# Designing a nanobody against a plant KH domain protein

The target is the ATP-dependent RNA helicase PRP5/DDX46/KHDC4 KH domain-containing protein from Pentapetalae.

Target sequence: MNGGYGVEELEINDFPQNARWRLTRKETLAPISEWTGAAISTRGQYFAPGRIPGPGERKLYLFIEGPNEQSAKKAKSELKRVLEDIMKQTLQSASHPGKNNFIETRLPSENGHEVA

Starting nanobody, numbered sequentially along the chain: QVQLQQSGGGLVQAGGSLRLSCAASGRTSDIYSTGWFRQAPGKEREFVGGINYDGSTITYADSVRGRFTISRDDAKATVYLQMNSLKPEDTAVYYCATSDAYYGGDYEGAYDIWGQGTQVTVSS

All structures and outcomes here are computed, with each design judged at its predicted interface rather than by experiment.

## Step 1: D100N/A101S/Y103R

D100N/A101S/Y103R makes a far poorer predicted binder than the starting design, which remains the template. In the template's CDR3, D100 forms a salt bridge with target R25, A101 rests against that arginine, and Y103 lies on target T42 and L60. The variant cannot be placed reliably, but removing a negative charge and adding a positive one plausibly suits this basic surface badly.

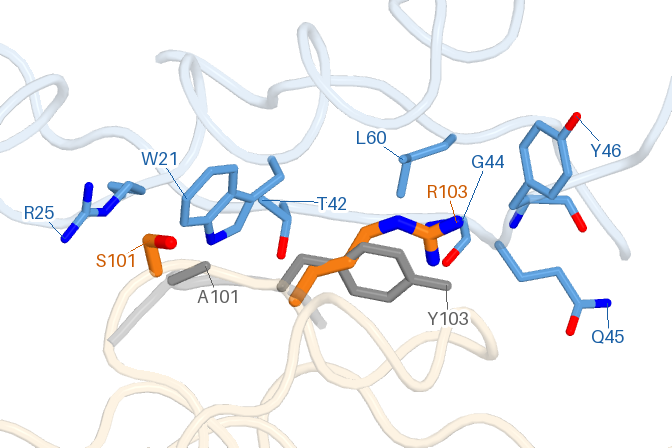
Y103R and A101S laid onto the earlier pose near target R25, T42 and L60, with old side chains gray, new ones orange and target residues blue. The close-ups each come from a single predicted structure, whose polar contacts are dashed; the text goes by what most predictions agree on, which may be fewer bonds.

## Step 2: Y32M/Y107H/G109F

With Y32M/Y107H/G109F, predicted binding is reduced, and the template stays. Y32 in CDR1 hydrogen-bonds to target K26, which methionine could not readily do. In CDR3, Y107 covers target Q17 and W21, while G109 has no steady partner. No trustworthy pose emerges to show which mutation matters.

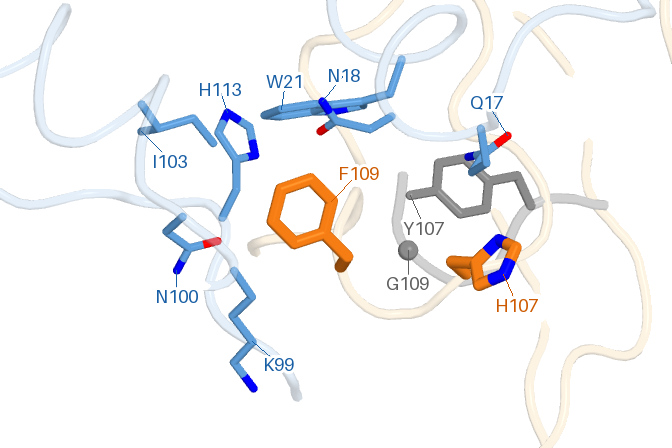
G109F and Y107H with target Q17, N18 and W21.

## Step 3: Y102K/Y103W

Y102K/Y103W is predicted to be harmful and is dropped. The template's Y102 lies against target K26 and L29, so lysine here may meet a like charge, while tryptophan may crowd the site of Y103. Both are guesses, since the variant's placement is uncertain.

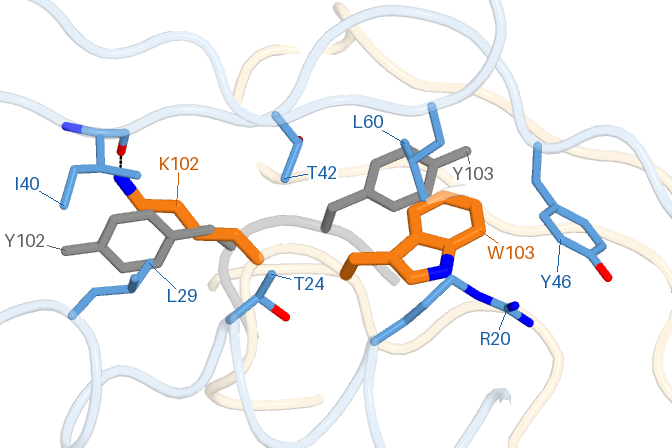
Y102K and Y103W with target T24, L29, T42 and L60.

## Step 4: S56N/Y102D

The modelled interface improves with S56N/Y102D, which becomes the template. D102 gives up the tyrosine's packing but keeps its backbone hydrogen bond with target T24, and now bonds to both the side chain and backbone of target T42. In CDR2, where S56 only grazed T42, N56 leans on target R43, as does neighboring T57. A short carboxylate seems well matched to the polar groups of T42, though either mutation could contribute.

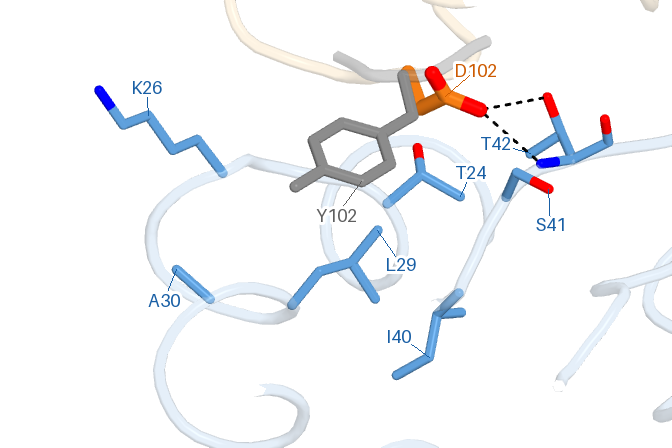
Y102D with target T24, K26, L29 and T42.

## Step 5: N56S/A101D

N56S/A101D sharply reduces predicted binding, leaving no dependable pose, and is discarded. It replaces N56, which touches target R43, and A101, which touches target R25. Because serine 56 was tolerated at the start, suspicion falls on the aspartate, which may lack room despite the nearby positive charge.

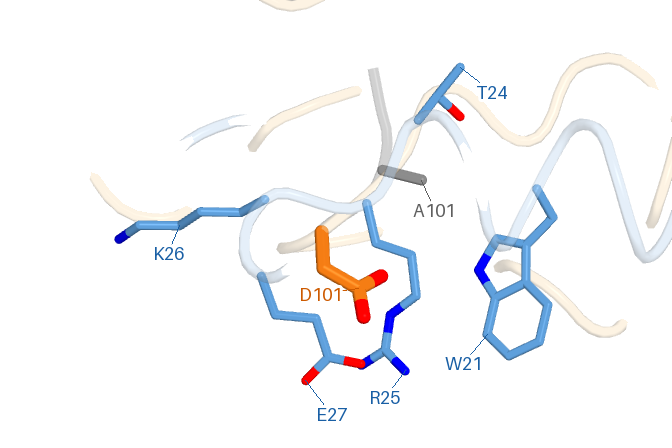
A101D laid onto the earlier pose beside target T24, R25 and K26.

## Step 6: Y32Q/N56E

Y32Q/N56E yields a better predicted binder and the new template. Q32 still rests on target K26 and E56 on target R43, while the binder's A101 adds contact with target T24. These small changes explain little. Glutamate beside arginine may be electrostatically favorable, although no salt bridge appears.

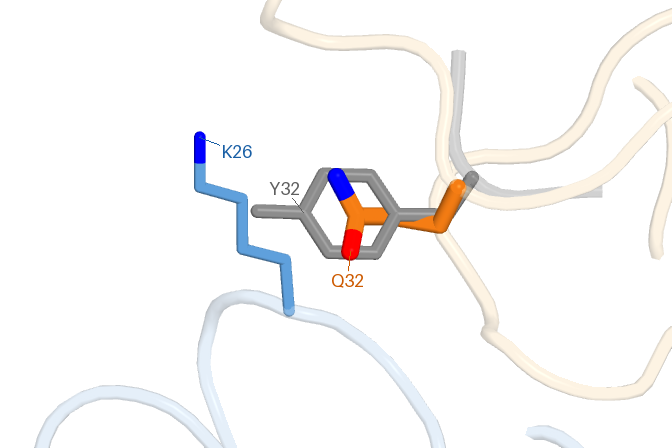
Y32Q beside target K26.

## Step 7: T57V/Y103F

Predicted binding is improved by T57V/Y103F, and both are carried forward. Each mutation removes a hydroxyl group. V57 trades a hydrogen bond to the target T42 backbone for packing against T42, R43 and L60. F103 leaves T42, keeps L60 and settles against target R20, T24 and Y46. The binder's N52 also loses its bond to T42 in this model, so broader nonpolar contact seems to outweigh the lost hydrogen bonds.

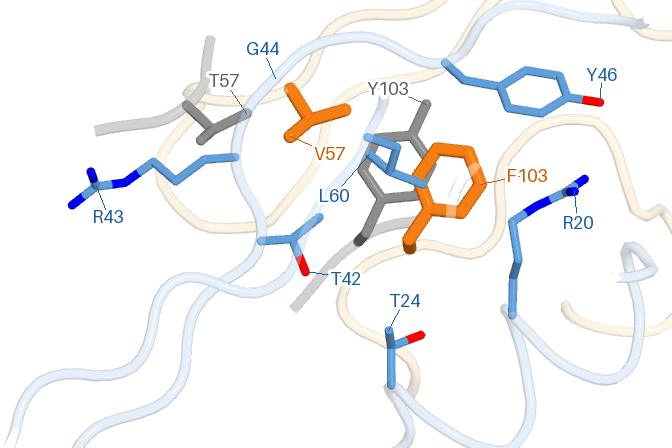
T57V and Y103F with target R20, T24, T42, R43, Y46 and L60.

## Step 8: Q32W/Y107L/G109R

Q32W/Y107L/G109R is predicted to be helpful and becomes the template. The binder shifts, W32 spans target K26 and L29, and the binder's D30 gains a salt bridge to K26. L107 keeps the tyrosine's contacts with target Q17 and W21 but releases N18. Where glycine scarcely reached W21, R109 hydrogen-bonds to N18 and lies along target W21 and V115. Arginine can stack well on tryptophan, though the credit cannot be divided among three mutations.

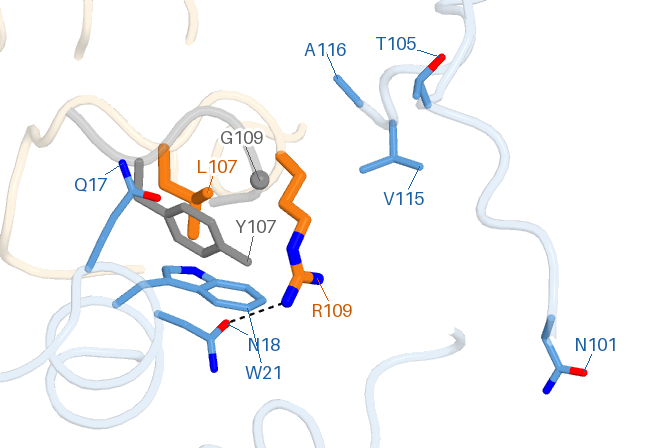
Y107L and G109R with target Q17, N18, W21 and V115.

## Step 9: D54F/A110V

The modelled interface deteriorates greatly with D54F/A110V, so the template stands. Its D54, in CDR2, forms a salt bridge with target R43, whereas F54 merely brushes target S41. V110 touches target W21 as alanine did. The pose moves, and E56, T59 and L107 lose their packing on target R43, Y46 and W21, respectively. The salt bridge may help hold the binder in register.

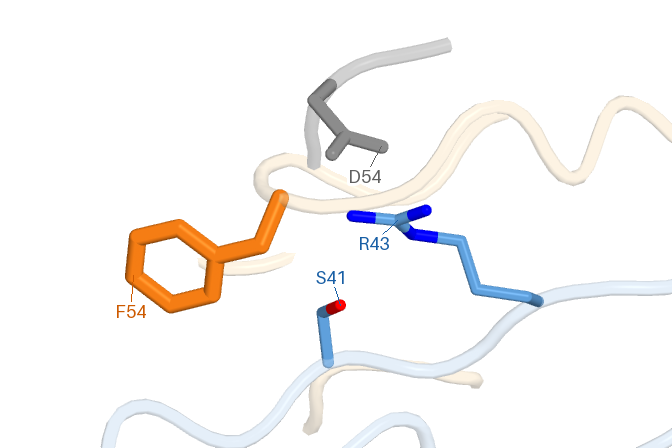
D54F with target S41 and R43.

## Step 10: N52G/D102S

N52G/D102S is a much poorer predicted binder and is not kept. In this template N52 again bonds to the target T42 backbone, a contact glycine loses. S102 retains bonds to target T24 and the T42 side chain, but only part of the aspartate's network. The binder moves and D54 parts from target R43, suggesting that the bonds around T42 also steady neighboring contacts.

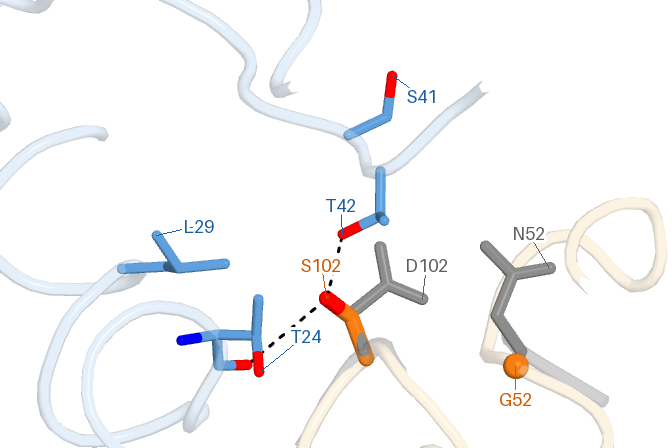
N52G and D102S with target T24, S41 and T42.

## Step 11: A101K/F103S

A101K/F103S is predicted to be very harmful and is set aside. Lysine would put bulk and positive charge where A101 meets target T24 and R25. Serine would remove the ring that lies against target T24, Y46 and L60. Either could explain why no convincing pose is found.

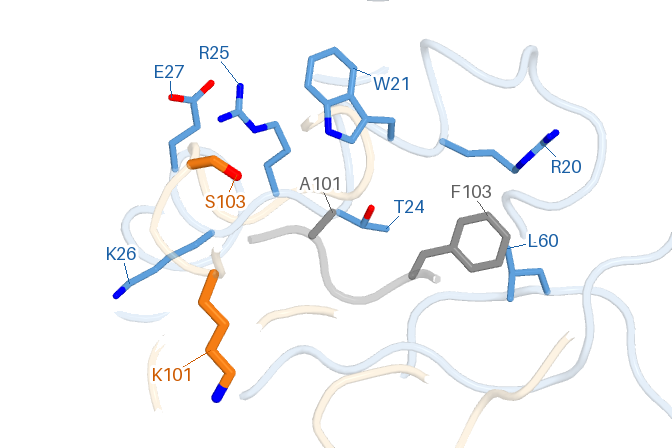
A101K and F103S laid onto the earlier pose near target T24, R25 and L60.

## Step 12: D54W/A110P

Under D54W/A110P, predicted binding is greatly reduced, and the template holds. W54 packs against target S41 but forfeits the R43 salt bridge, while P110 stays on target W21. In the shifted pose, L107 leaves W21 and R109 loses its bond to target N18. New contacts from D102 to target T42 and from G104 to target Q17 apparently cannot compensate.

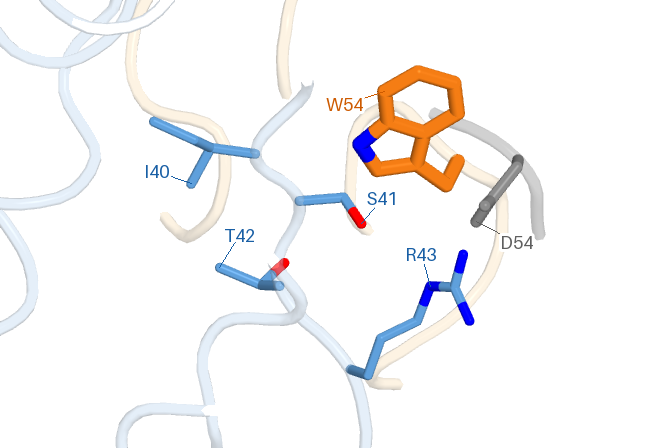
D54W with target S41, T42 and R43.

## Step 13: D100E/A101R/D106Y

D100E/A101R/D106Y gives a far poorer predicted binder and is rejected. It lengthens the acid that pairs with target R25, places an arginine beside that same residue, and replaces D106, which hydrogen-bonds to target Q17. Crowding at position 101 would fit the earlier results, but the pose is too uncertain to tell.

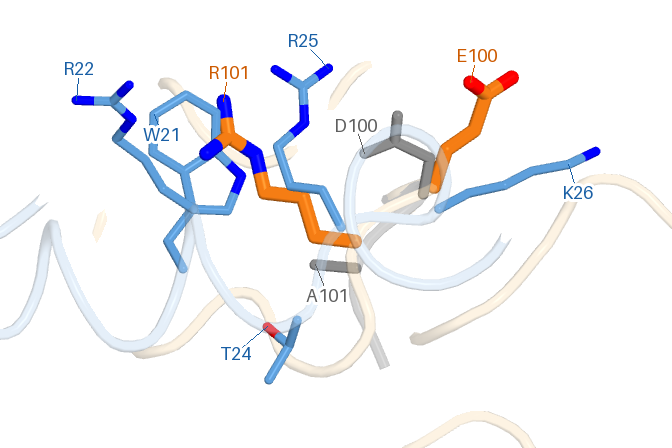
D100E and A101R laid onto the earlier pose near target T24, R25 and K26.

## Step 14: D30Y/V57L

With D30Y/V57L the modelled interface deteriorates, and the template is retained. Y30 hardly reaches target K26, with which aspartate made a salt bridge. L57 keeps only target T42 of valine's three partners. As the binder shifts, F103 gains T42, but both it and T59 leave target Y46. Lost charge pairing and a poorer fit of leucine may both count.

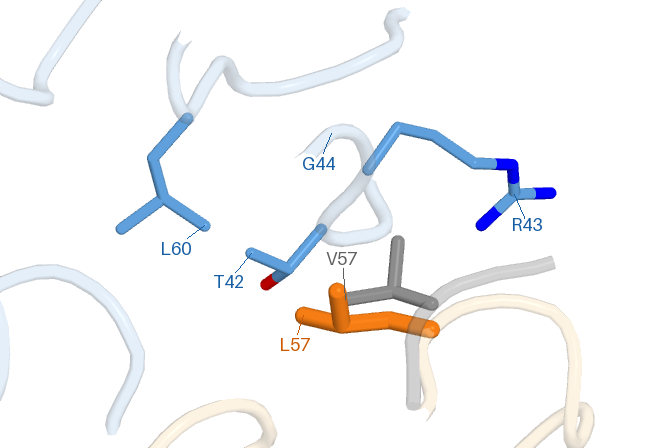
V57L with target T42, R43 and L60.

## Step 15: N52S/R109V

N52S/R109V is predicted to do considerable harm, so neither mutation is adopted. S52 loses the hydrogen bond to the target T42 backbone. V109 still touches target W21 but no longer engages N18 or V115. Both replacements seem too short to reach all the former partners.

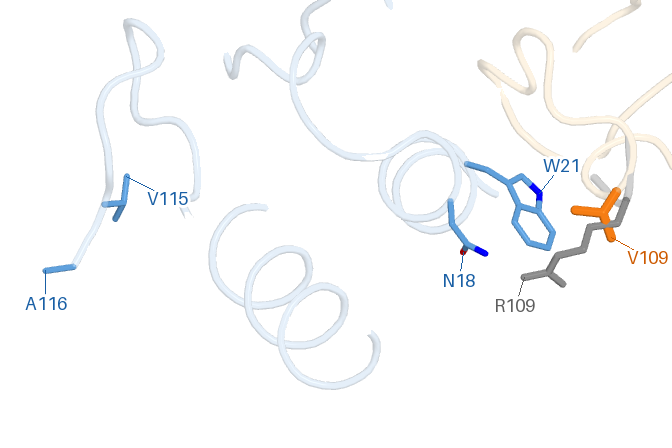
R109V with target N18, W21 and V115.

## Step 16: D54R/A101N/L107F

Predicted binding falls steeply with D54R/A101N/L107F, and the template stays. R54 bonds to the target I40 backbone in place of the R43 salt bridge. N101 adds hydrogen bonds to target W21 and T24, and F107 keeps leucine's partners. However, the pose shifts, and E56, V57 and T59 lose target R43, L60 and Y46, respectively. Extra CDR3 bonds seem not to repay a loosened CDR2.

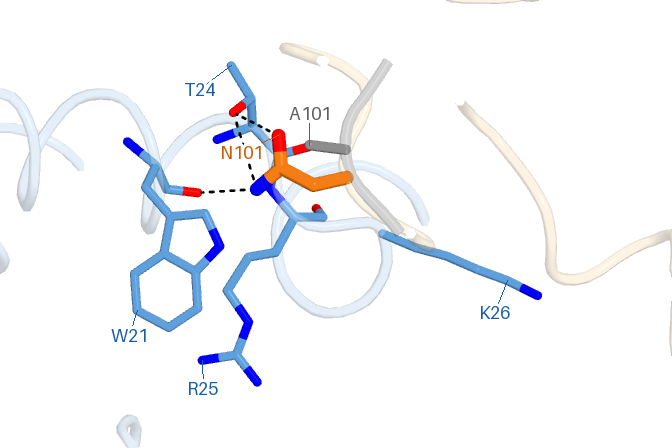
A101N with target W21, T24 and R25, the old binder laid onto the new pose.

## Step 17: D54N/L107F

D54N/L107F is a far poorer predicted binder and is discarded. N54 has nearly the shape of aspartate but no charge, and it makes no steady contact. E56 takes over the salt bridge to target R43 without rescuing the design. F107 spreads onto target N18 while R109 loses its bond there, so the larger ring may share the blame.

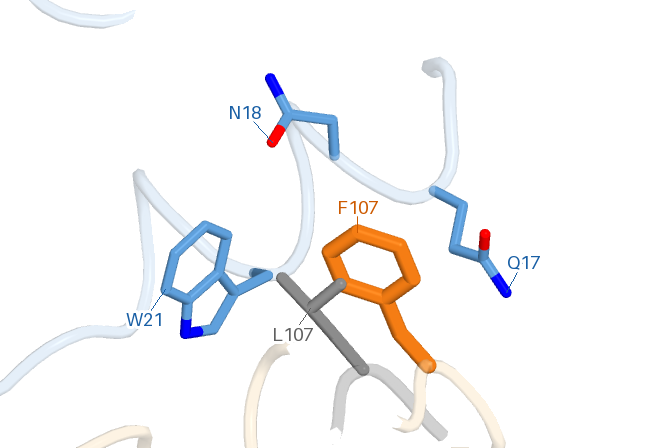
L107F with target Q17, N18 and W21.

## What the predictions favor

The best design comes from step 8 and carries Y32W/S56E/T57V/Y102D/Y103F/Y107L/G109R. It is a far better predicted binder than the start, with a confidently modelled interface.

Final sequence: QVQLQQSGGGLVQAGGSLRLSCAASGRTSDIWSTGWFRQAPGKEREFVGGINYDGEVITYADSVRGRFTISRDDAKATVYLQMNSLKPEDTAVYYCATSDADFGGDLERAYDIWGQGTQVTVSS

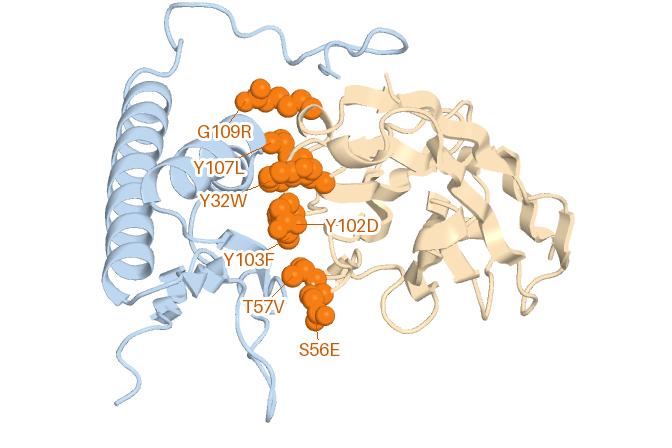
The final complex, with the target pale blue, the binder pale orange and side chains that differ from the start as orange spheres.

The predictions favor acids facing the target's basic residues: binder D30 at K26, D100 at R25, and D54 and E56 at R43. Framework E44 also pairs with target R106. Around target T42, they favor the compact hydrogen-bonding side chains of N52 and D102.

Nonpolar contact comes from V57 and F103 at target L60, and from W32 across target K26 and L29. Target W21 is covered by L107, A110 and the long side chain of R109, which also bonds to target N18.

The models argue against removing the charge at binder position 54, enlarging A101 or A110, shortening N52 or R109, and putting a polar residue at 103. Mutations were always made in groups, so these preferences are inferences, best supported at positions 54 and 101, where varied replacements all accompany large predicted losses.